Target, a DUF1508 domain-containing protein from Bacteroidota: MAKYVMTKTSDNEFRWVLKAGNGEPLLTSETFTTKQNCRASIESSKKNLGDDSFKKLDSVRHQPYFTQVAGNHQPLATSEMYASAQSRDNGIESVRKNAPDAQIEDLT

Starting nanobody (VHH), numbered sequentially along the chain: QLQLVESGGGLVQAGGSMRLSCAASGTIFFYTLGWHRQAPGKQRELVAKIFLISRSYDDSVKGRFTISRDNTKNTVYLQMNSLKVEDTAVYYCAARAITNIDLIYWGQGTQVTVSS

Predicted structure:
């Protein structure tokens, strides 16, 4: 079962990672100074699953990745680097499939 | 591994402007970049950060400070306008790996002193 895993840094910041059922990280958020803002970002991630919500990008070393963006086009989260554009595109579809019903695992 | 070196600090009159620079020894791609400050007798606090293209600021500096980056020079900037005496602090550059939240690099700090 896919999960939004929320963790706390040693300097009291919060971050979520959306993990697939096999534990693979699909999205990693920015950090937040409050748990409340981190939870709000999770809710935004669950809502921003349309065609305009994902930007397909390549690193300077030509490694495919993607970011998830909010309605104002501000980035919510980034993927890991992928070996191919196809595996990157599969990652986007995995987010769309798994995010709506994913539970929050609070490890803070 | 990643070394950060701040420059641009010094003495400035209240109401003035100053630009801080932070040169990195390698790529700053896939890092969250930030400026922190520590005033005498106070704890270090986050002033501004940039995550991908998104910038955020502490309320005390909103509208006055701007964080930016130049990936071709691996450099992060803090433009500080309308400076106040309470902005006096040592300013530190930080780079936090996006995929490893415990991996953070710090610069040595640069002193900013705002006189009335």
């Amino acid at each position: 079962m896919a999960k939004y895993v929320m963790t706390k840094t040693s300097d009291n910041e919060f971050r979520w990672v959306l993990k697939a059922g096999n534990g693979e990280p699909l999205l990693t958020s920015e950090t937040f100074t409050t748990k409340q803002n981190c939870r709000a970002s999770i809710e935004s991630s669950k809502k921003n699953l349309g065609d305009d919500s994902f930007k397909k990008l390549d690193s300077v070393r030509h490694q495919p990745y993607f970011t998830q963006v909010a309605g104002n086009h501000q980035p919510l989260a980034t993927s890991e680097m992928y070996a191919s554009a196809q595996s990157r595109d599969n990652g986007i579809e995995s987010v769309r499939k798994n995010a709506p019903d994913a539970q929050i695992e609070d490890l803070t | 591994q990643l070394q950060l070196v701040e420059s641009g600090g010094g003495l400035v009159q209240a109401g003035g402007s100053m630009r801080l620079s932070c040169a990195a020894s390698g790529t700053i791609f896939f890092y969250t970049l930030g400026w922190h400050r520590q005033a005498p007798g106070k704890q270090r606090e986050l002033v501004a950060k940039i995550f991908l293209i998104s910038r955020s600021y502490d309320d005390s500096v909103k509208g006055r400070f701007t964080i930016s980056r130049d990936n071709t020079k691996n450099t992060v900037y803090l433009q500080m306008n309308s400076l106040k005496v309470e902005d006096t602090a040592v300013y530190y550059c930080a780079a936090r790996a996006i995929t490893n939240i415990d991996l953070i690099y710090w610069g040595q700090g640069t002193q900013v002193t705002v006189s009335s």

All structures and binding outcomes here were computed predictions, and none was checked by experiment.

## Variant 1: F30→W

In CDR1 of the starting design, the initial running best, F30 rested against target Y65, T78 and M81. F30→W, compared with that design, was predicted to reduce affinity for the target. The variant could not be placed reliably on the target, so its contacts were unknown. The larger indole ring may have been too bulky for the space that phenylalanine occupied.

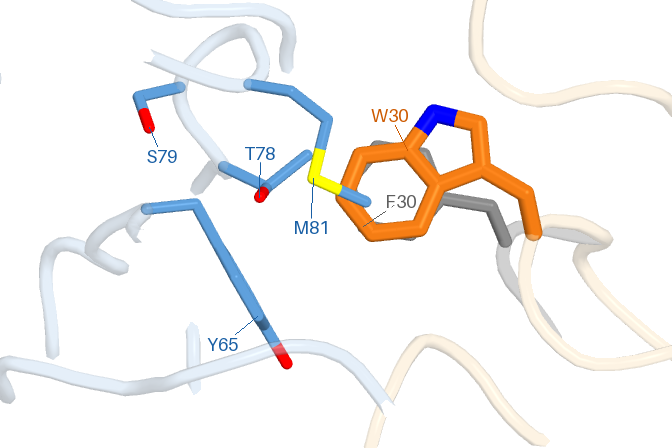
F30→W near target Y65, T78 and M81, with the old side chain in gray, the new one in orange and target residues in blue. Only one of the repeated predictions is pictured each time, with dashes for its possible hydrogen bonds; the description keeps to bonds found in a majority of the models.

## Variant 2: F51→R

The CDR2 residue F51 lay against target S29, E30, P75 and A77. The binder bearing F51→R was predicted to stick to the target far worse than the running best. No dependable bound structure emerged. A flexible, charged side chain was probably a poor substitute for a flat ring beside the target's nonpolar proline and alanine, even with a glutamate nearby.

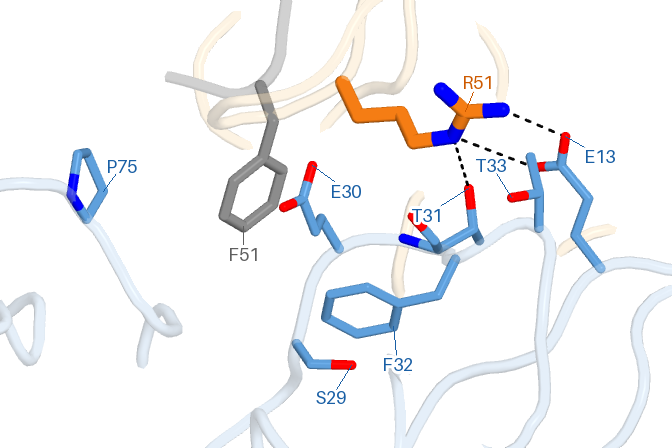
F51→R shown with target S29, E30, T31 and P75.

## Variant 3: R96→H

R96, in CDR3, formed a salt bridge with target D11 and leaned on target T31. The predicted effect of R96→H was weaker binding, so the starting design remained the running best. The modelled complex was too uncertain to show new contacts. Histidine is shorter than arginine and mostly uncharged at neutral pH, so it presumably could not sustain the salt bridge.

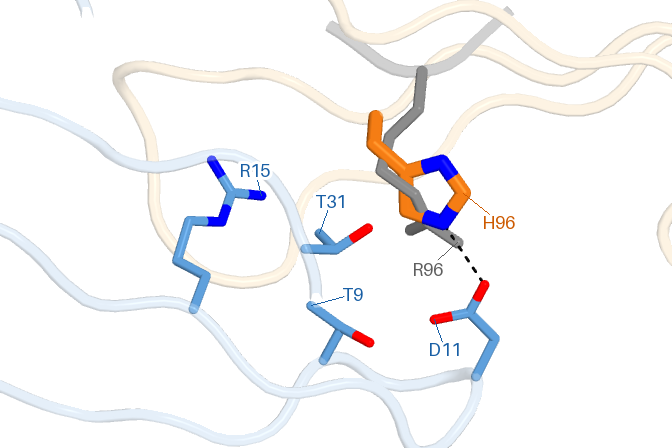
R96→H among target T9, D11, R15 and T31.

## Variant 4: F29→E

F29, in CDR1, touched target S59, Y65 and M81. With F29→E, the binder was predicted to grip the target better, and this variant became the running best.

E29 lay against target S59 and V60 and made a hydrogen bond to the V60 backbone. Elsewhere, binder F30 reached target S59 and binder I98 met target T28 and T78, while binder K49 lost its salt bridge to target E30. A carboxylate can accept a hydrogen bond from an exposed backbone NH, which may be why it suited this target loop better than a phenyl ring did.

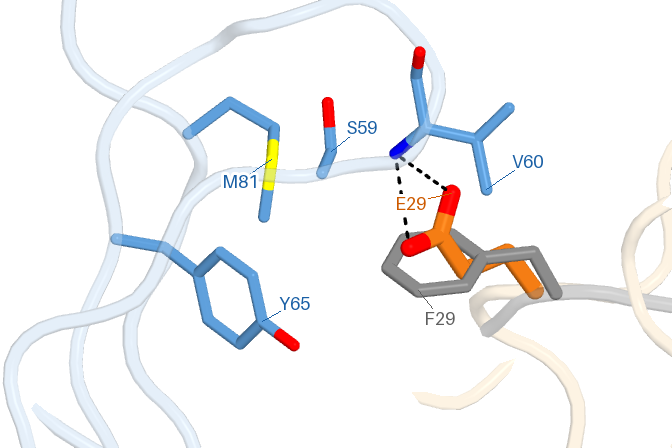
F29→E beside target S59, V60, Y65 and M81.

## Variant 5: E29→V

The binder's new E29 contacted target S59 and V60, including the V60 backbone. E29→V, compared with the running best, was predicted to reduce affinity sharply, and glutamate stayed. There was no trustworthy bound structure to inspect. Valine is short, branched and nonpolar, so it probably supplied neither the reach nor the hydrogen bond of glutamate.

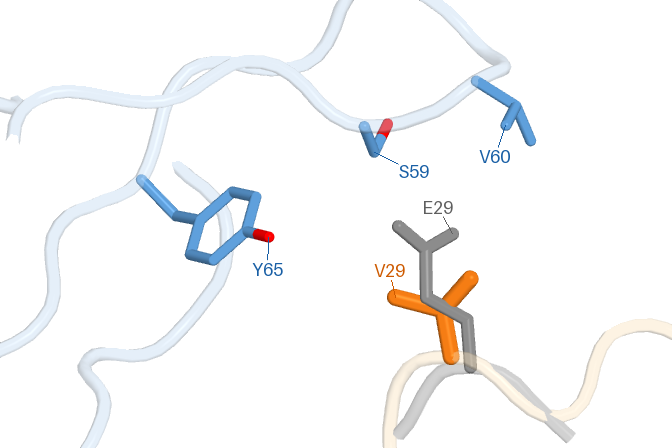
E29→V with target S59, V60 and Y65.

## Variant 6: I101→P

I101, in CDR3, sat against target T9 and R15. The binder bearing I101→P was predicted to stick to the target far better than the running best, and the replacement was carried forward alongside E29.

Proline touched the same target residues, so its own contacts did not explain the gain. Binder R96 added a salt bridge to target E13 and contact with target T31. Binder K49 switched its salt bridge from target E13 back to target E30 and lost a hydrogen bond to the target T31 side chain. Proline restricts the backbone, and it may have held CDR3 in a shape that favored this arrangement of charges.

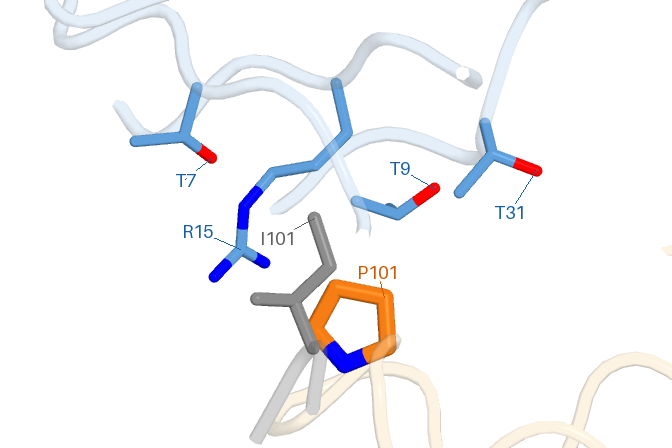
I101→P next to target T7, T9, R15 and T31.

## Variant 7: E29→Y

Binder E29 still lay along target S59 and V60, hydrogen-bonded to the V60 backbone. The expected effect of E29→Y was weaker binding than that of the running best. Tyrosine touched target S59 and M81, much as the original phenylalanine had, but the backbone bond was gone and binder F30 lost contact with target S59. This suggested that the polar link was worth more here than aromatic surface.

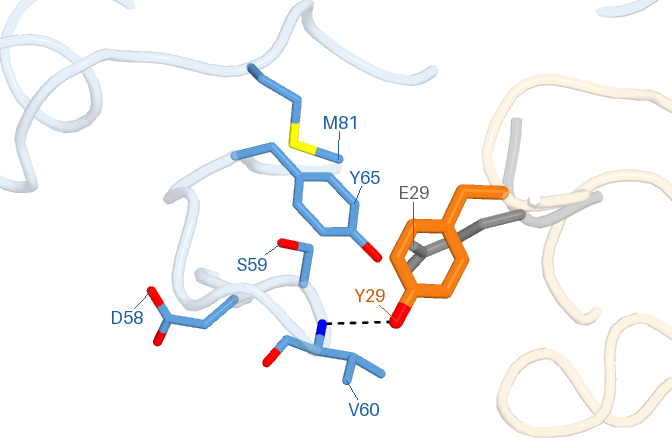
E29→Y near target S59, V60, Y65 and M81.

## Variant 8: T99→F

In the running best, the CDR3 residue T99 only grazed target R15. With T99→F, the binder was predicted to grip the target better, making F29→E/T99→F/I101→P the running best.

The ring spread across target T28, T78, S79 and E80, although binder I98 gave up its contact with target T78. These polar target residues also present carbon atoms that a ring can rest on, and phenylalanine probably covered surface that threonine was too small to reach.

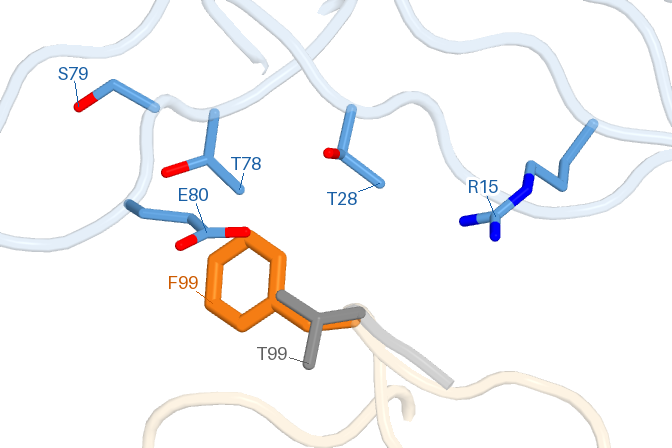
T99→F with target R15, T28, T78, S79 and E80.

## Variant 9: F51→R

Binder F51 now contacted target S29, E30, P75, L76 and A77. In this setting, F51→R was predicted to reduce affinity greatly compared with the running best, as it had in the starting design.

This time contacts could be read. Arginine lay against target E30 without forming a salt bridge, and hydrogen-bonded to target T78 and the backbone of target T28. It no longer covered target P75, L76 or A77, and binder K49, L52 and I98 also lost contacts. The new polar bonds apparently could not repay the loss of close nonpolar packing.

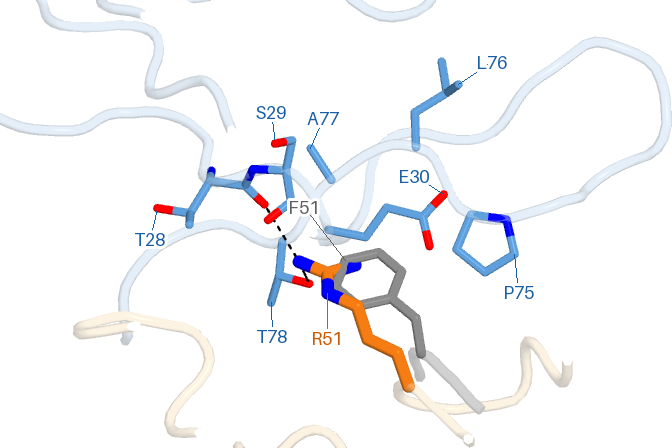
F51→R among target T28, S29, E30, P75, L76, A77 and T78.

## Variant 10: F30→H

In CDR1, F30 rested on target S59, Y65 and M81. The binder bearing F30→H was predicted to stick to the target about as well as the running best, which kept its phenylalanine. Histidine retained only the contact with target M81, and binder F51 drew away from target P75 and L76. The thinner contacts did not account for the even result, but the position seemed to tolerate a smaller ring more readily than a larger one.

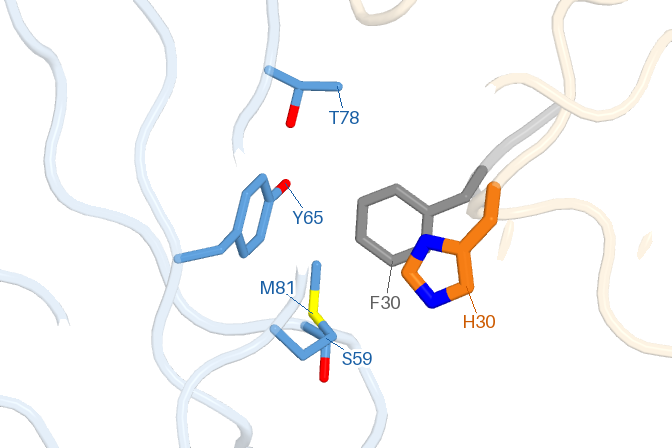
F30→H beside target S59, Y65, T78 and M81.

## Variant 11: F99→L

The ring of binder F99 covered target T28, T78, S79 and E80. The modelled effect of F99→L was that binding weakened relative to the running best. Leucine reached only target T28 and E80. Binder K49, F51 and I98 also lost contacts with the target's T31 backbone, A77 and T28, respectively. Being hydrophobic was apparently not enough at this position, where the breadth of the ring seemed to matter.

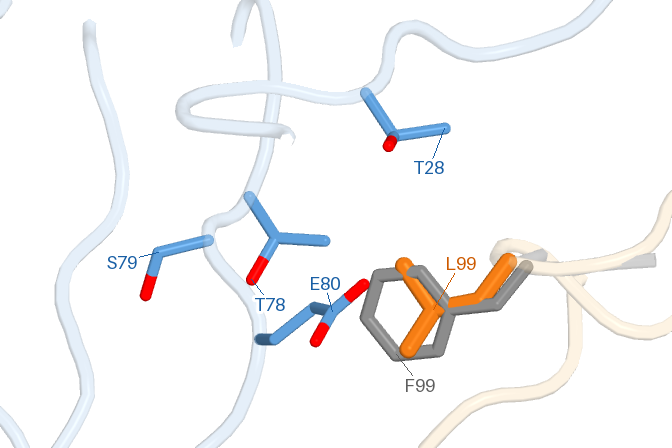
F99→L against target T28, T78, S79 and E80.

## Variant 12: S54→I

S54, in CDR2, hydrogen-bonded to target Q74 and touched target P75. With S54→I, the binder was predicted to grip the target worse than the running best. Isoleucine touched both residues but made no hydrogen bond, and binder F51 lost contact with target P75 and L76. The missing hydroxyl was a plausible cause, perhaps together with added bulk beside this target loop.

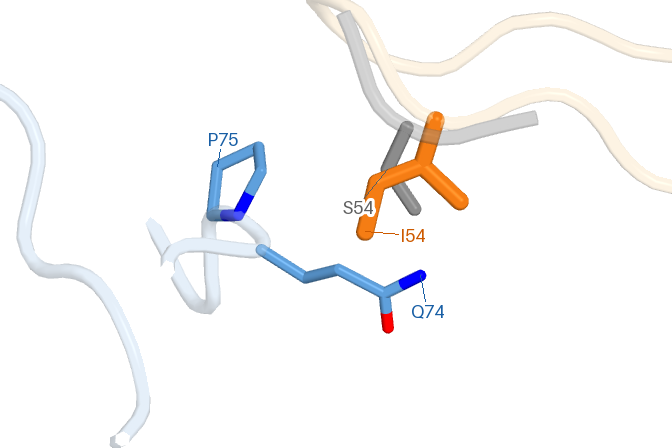
S54→I next to target Q74 and P75.

## Variant 13: S56→R

The CDR2 residue S56 had no consistent contact with the target. S56→R, compared with the running best, was predicted to roughly preserve affinity, and it was not carried forward. Arginine formed a salt bridge with target E30, while binder F51 lost touch with target L76. The bridge may have added little because that glutamate already paired with binder K49, and because holding a long side chain still has a cost.

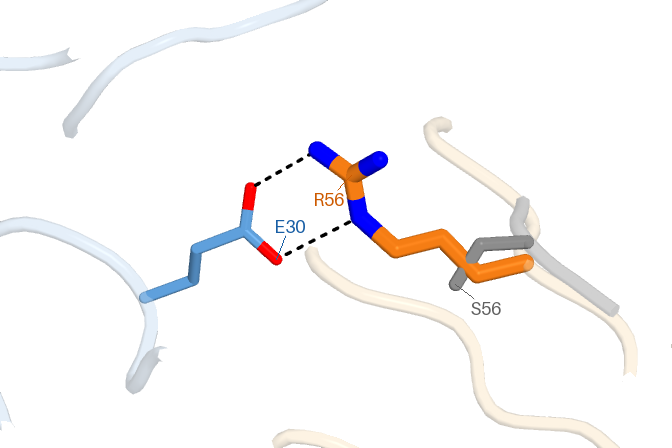
S56→R with target E30.

## Variant 14: S54→T

Binder S54 sat beside target P75 with a hydrogen bond to target Q74. The binder bearing S54→T was expected to stick to the target about as well as the running best, and serine was retained. Threonine lay against target Q74 and hydrogen-bonded to the backbone of target P75, a residue that binder F51 no longer touched. Set beside the isoleucine result, this suggested that a small hydroxyl side chain suited the position, with some freedom in its partner.

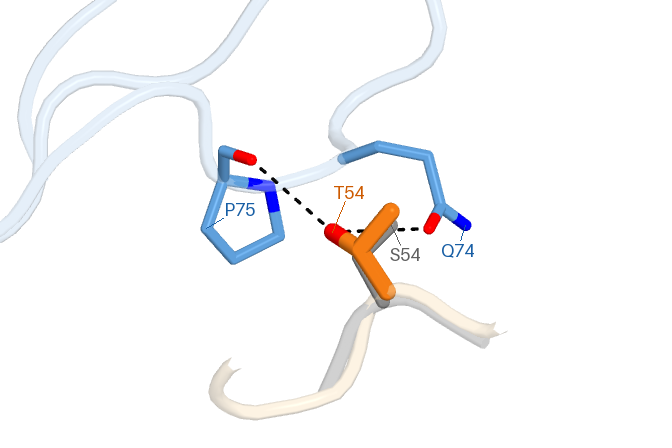
S54→T beside target Q74 and P75.

## Variant 15: P101→E

P101, in CDR3, rested on target T9 and R15. The computed effect of P101→E was weaker binding than that of the running best.

Glutamate made a salt bridge with target R15 and a hydrogen bond to target T7. However, binder D102 lost its bond to the target S10 backbone, binder F51 left target L76, and binder K49 swung from target E30 to target E13 and the T31 side chain. The K49 shift reversed the one seen when proline came in, supporting the idea that loop shape mattered more than a local charge pair.

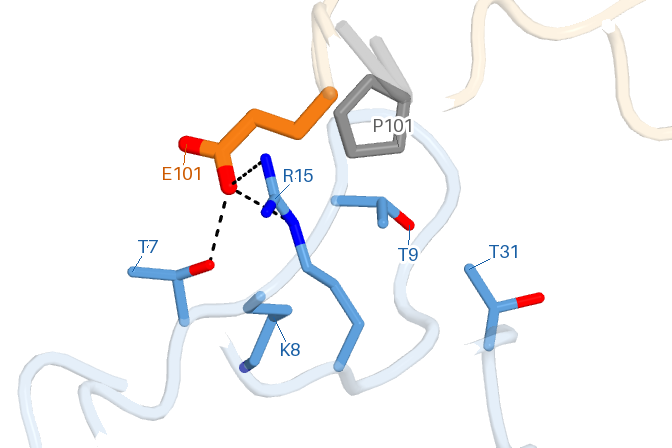
P101→E near target T7, T9, R15 and T31.

## Variant 16: D102→L

D102, in CDR3, hydrogen-bonded to the backbone and side chain of target S10. With D102→L, the binder was modelled as gripping the target worse than the running best. Leucine bonded to target S10 only through its own backbone. Binder K49 again traded target E30 for target E13, and binder F51 lost target L76, while binder R96 gained contact with target T9. The aspartate side chain probably helped pin CDR3 to the target in a way that a hydrocarbon could not.

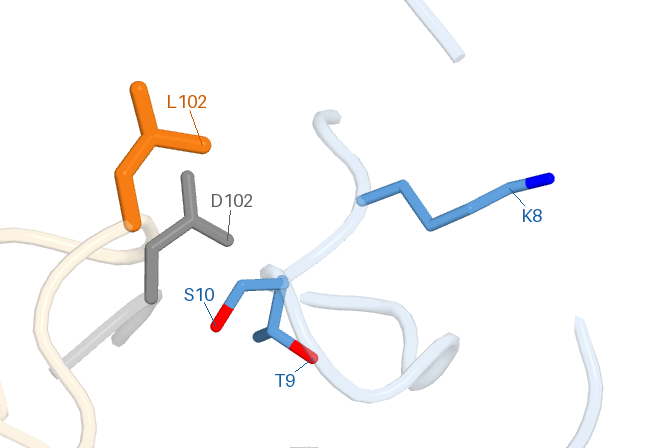
D102→L with target K8, T9 and S10.

## Variant 17: I53→D

The CDR2 residue I53 touched only target P75. I53→D was predicted to leave affinity about level with that of the running best, which stayed unchanged. Aspartate kept the contact and added a salt bridge to target K55. The position seemed not to need a hydrophobic side chain, and the cost of stripping water from the charges may have cancelled the benefit of pairing them.

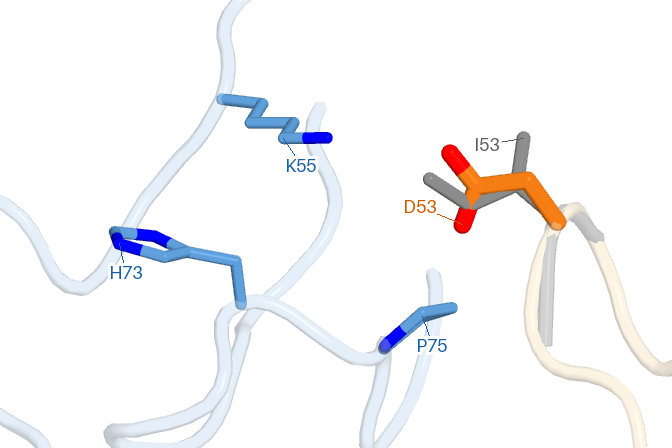
I53→D near target K55, H73 and P75.

## Variant 18: F99→G

Binder F99 spanned target T28 and the target stretch from T78 to E80. The binder bearing F99→G was predicted to stick to the target less well than the running best. Glycine left that patch uncovered and merely brushed target R15. With no contacts changing elsewhere, loss of the ring's packing was the simplest explanation, though a more flexible CDR3 could have contributed.

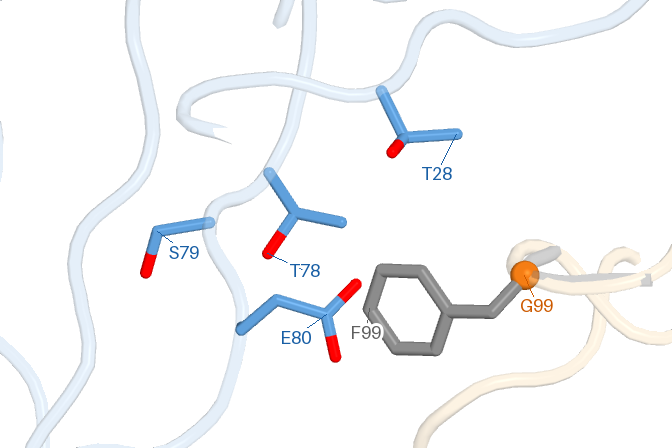
F99→G shown with target T28, T78, S79 and E80.

## Variant 19: F51→H

In CDR2, F51 joined target S29 and E30 to the target segment from P75 to A77. The predicted effect of F51→H was weaker binding, and the running best kept phenylalanine. Histidine touched only target E30, while binder L52 lost target T78 and binder I98 lost target T28. A smaller, more polar ring apparently could not fill this site or hold the surrounding contacts in place.

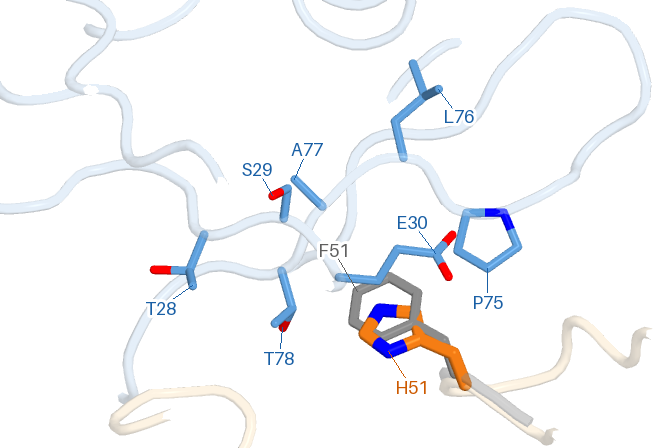
F51→H among target S29, E30, P75, L76 and A77.

## The best design and what the target favored

The best design overall was F29→E/T99→F/I101→P, from variant 8. It was predicted to bind far better than the starting nanobody, and its interface was modelled with confidence.

Its sequence: QLQLVESGGGLVQAGGSMRLSCAASGTIEFYTLGWHRQAPGKQRELVAKIFLISRSYDDSVKGRFTISRDNTKNTVYLQMNSLKVEDTAVYYCAARAIFNPDLIYWGQGTQVTVSS

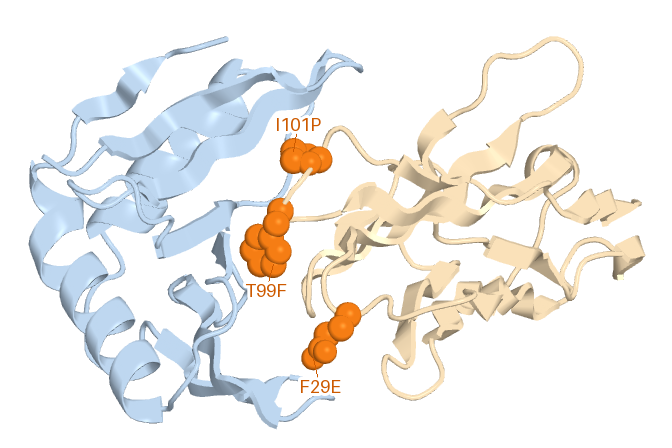
The whole final complex, with the target in pale blue, the binder in pale orange and the side chains that differ from the start as orange spheres.

The predictions favored phenylalanine at binder positions 51 and 99, the first against target S29, E30 and P75 to A77, and the second over target T28 and T78 to E80. Around these rings they favored specific polar partners on the binder: glutamate at 29 for the target V60 backbone, serine or threonine at 54 for target Q74 and P75, arginine at 96 for target D11 and E13, and aspartate at 102 for target S10. Proline was preferred at binder position 101, probably for the shape it gave CDR3. Binder K49, L52 and I98 also contacted the target but were never varied.

The binder tolerated histidine at 30, aspartate at 53 and arginine at 56, though the new salt bridges from the latter two brought no predicted gain. The predictions argued most strongly against arginine at 51 and valine at 29. They also argued against shrinking or removing the rings at 51 and 99, enlarging the ring at 30, placing histidine at 96 or glutamate at 101, and trading the hydrogen-bonding side chains at 29, 54 and 102 for more hydrophobic ones.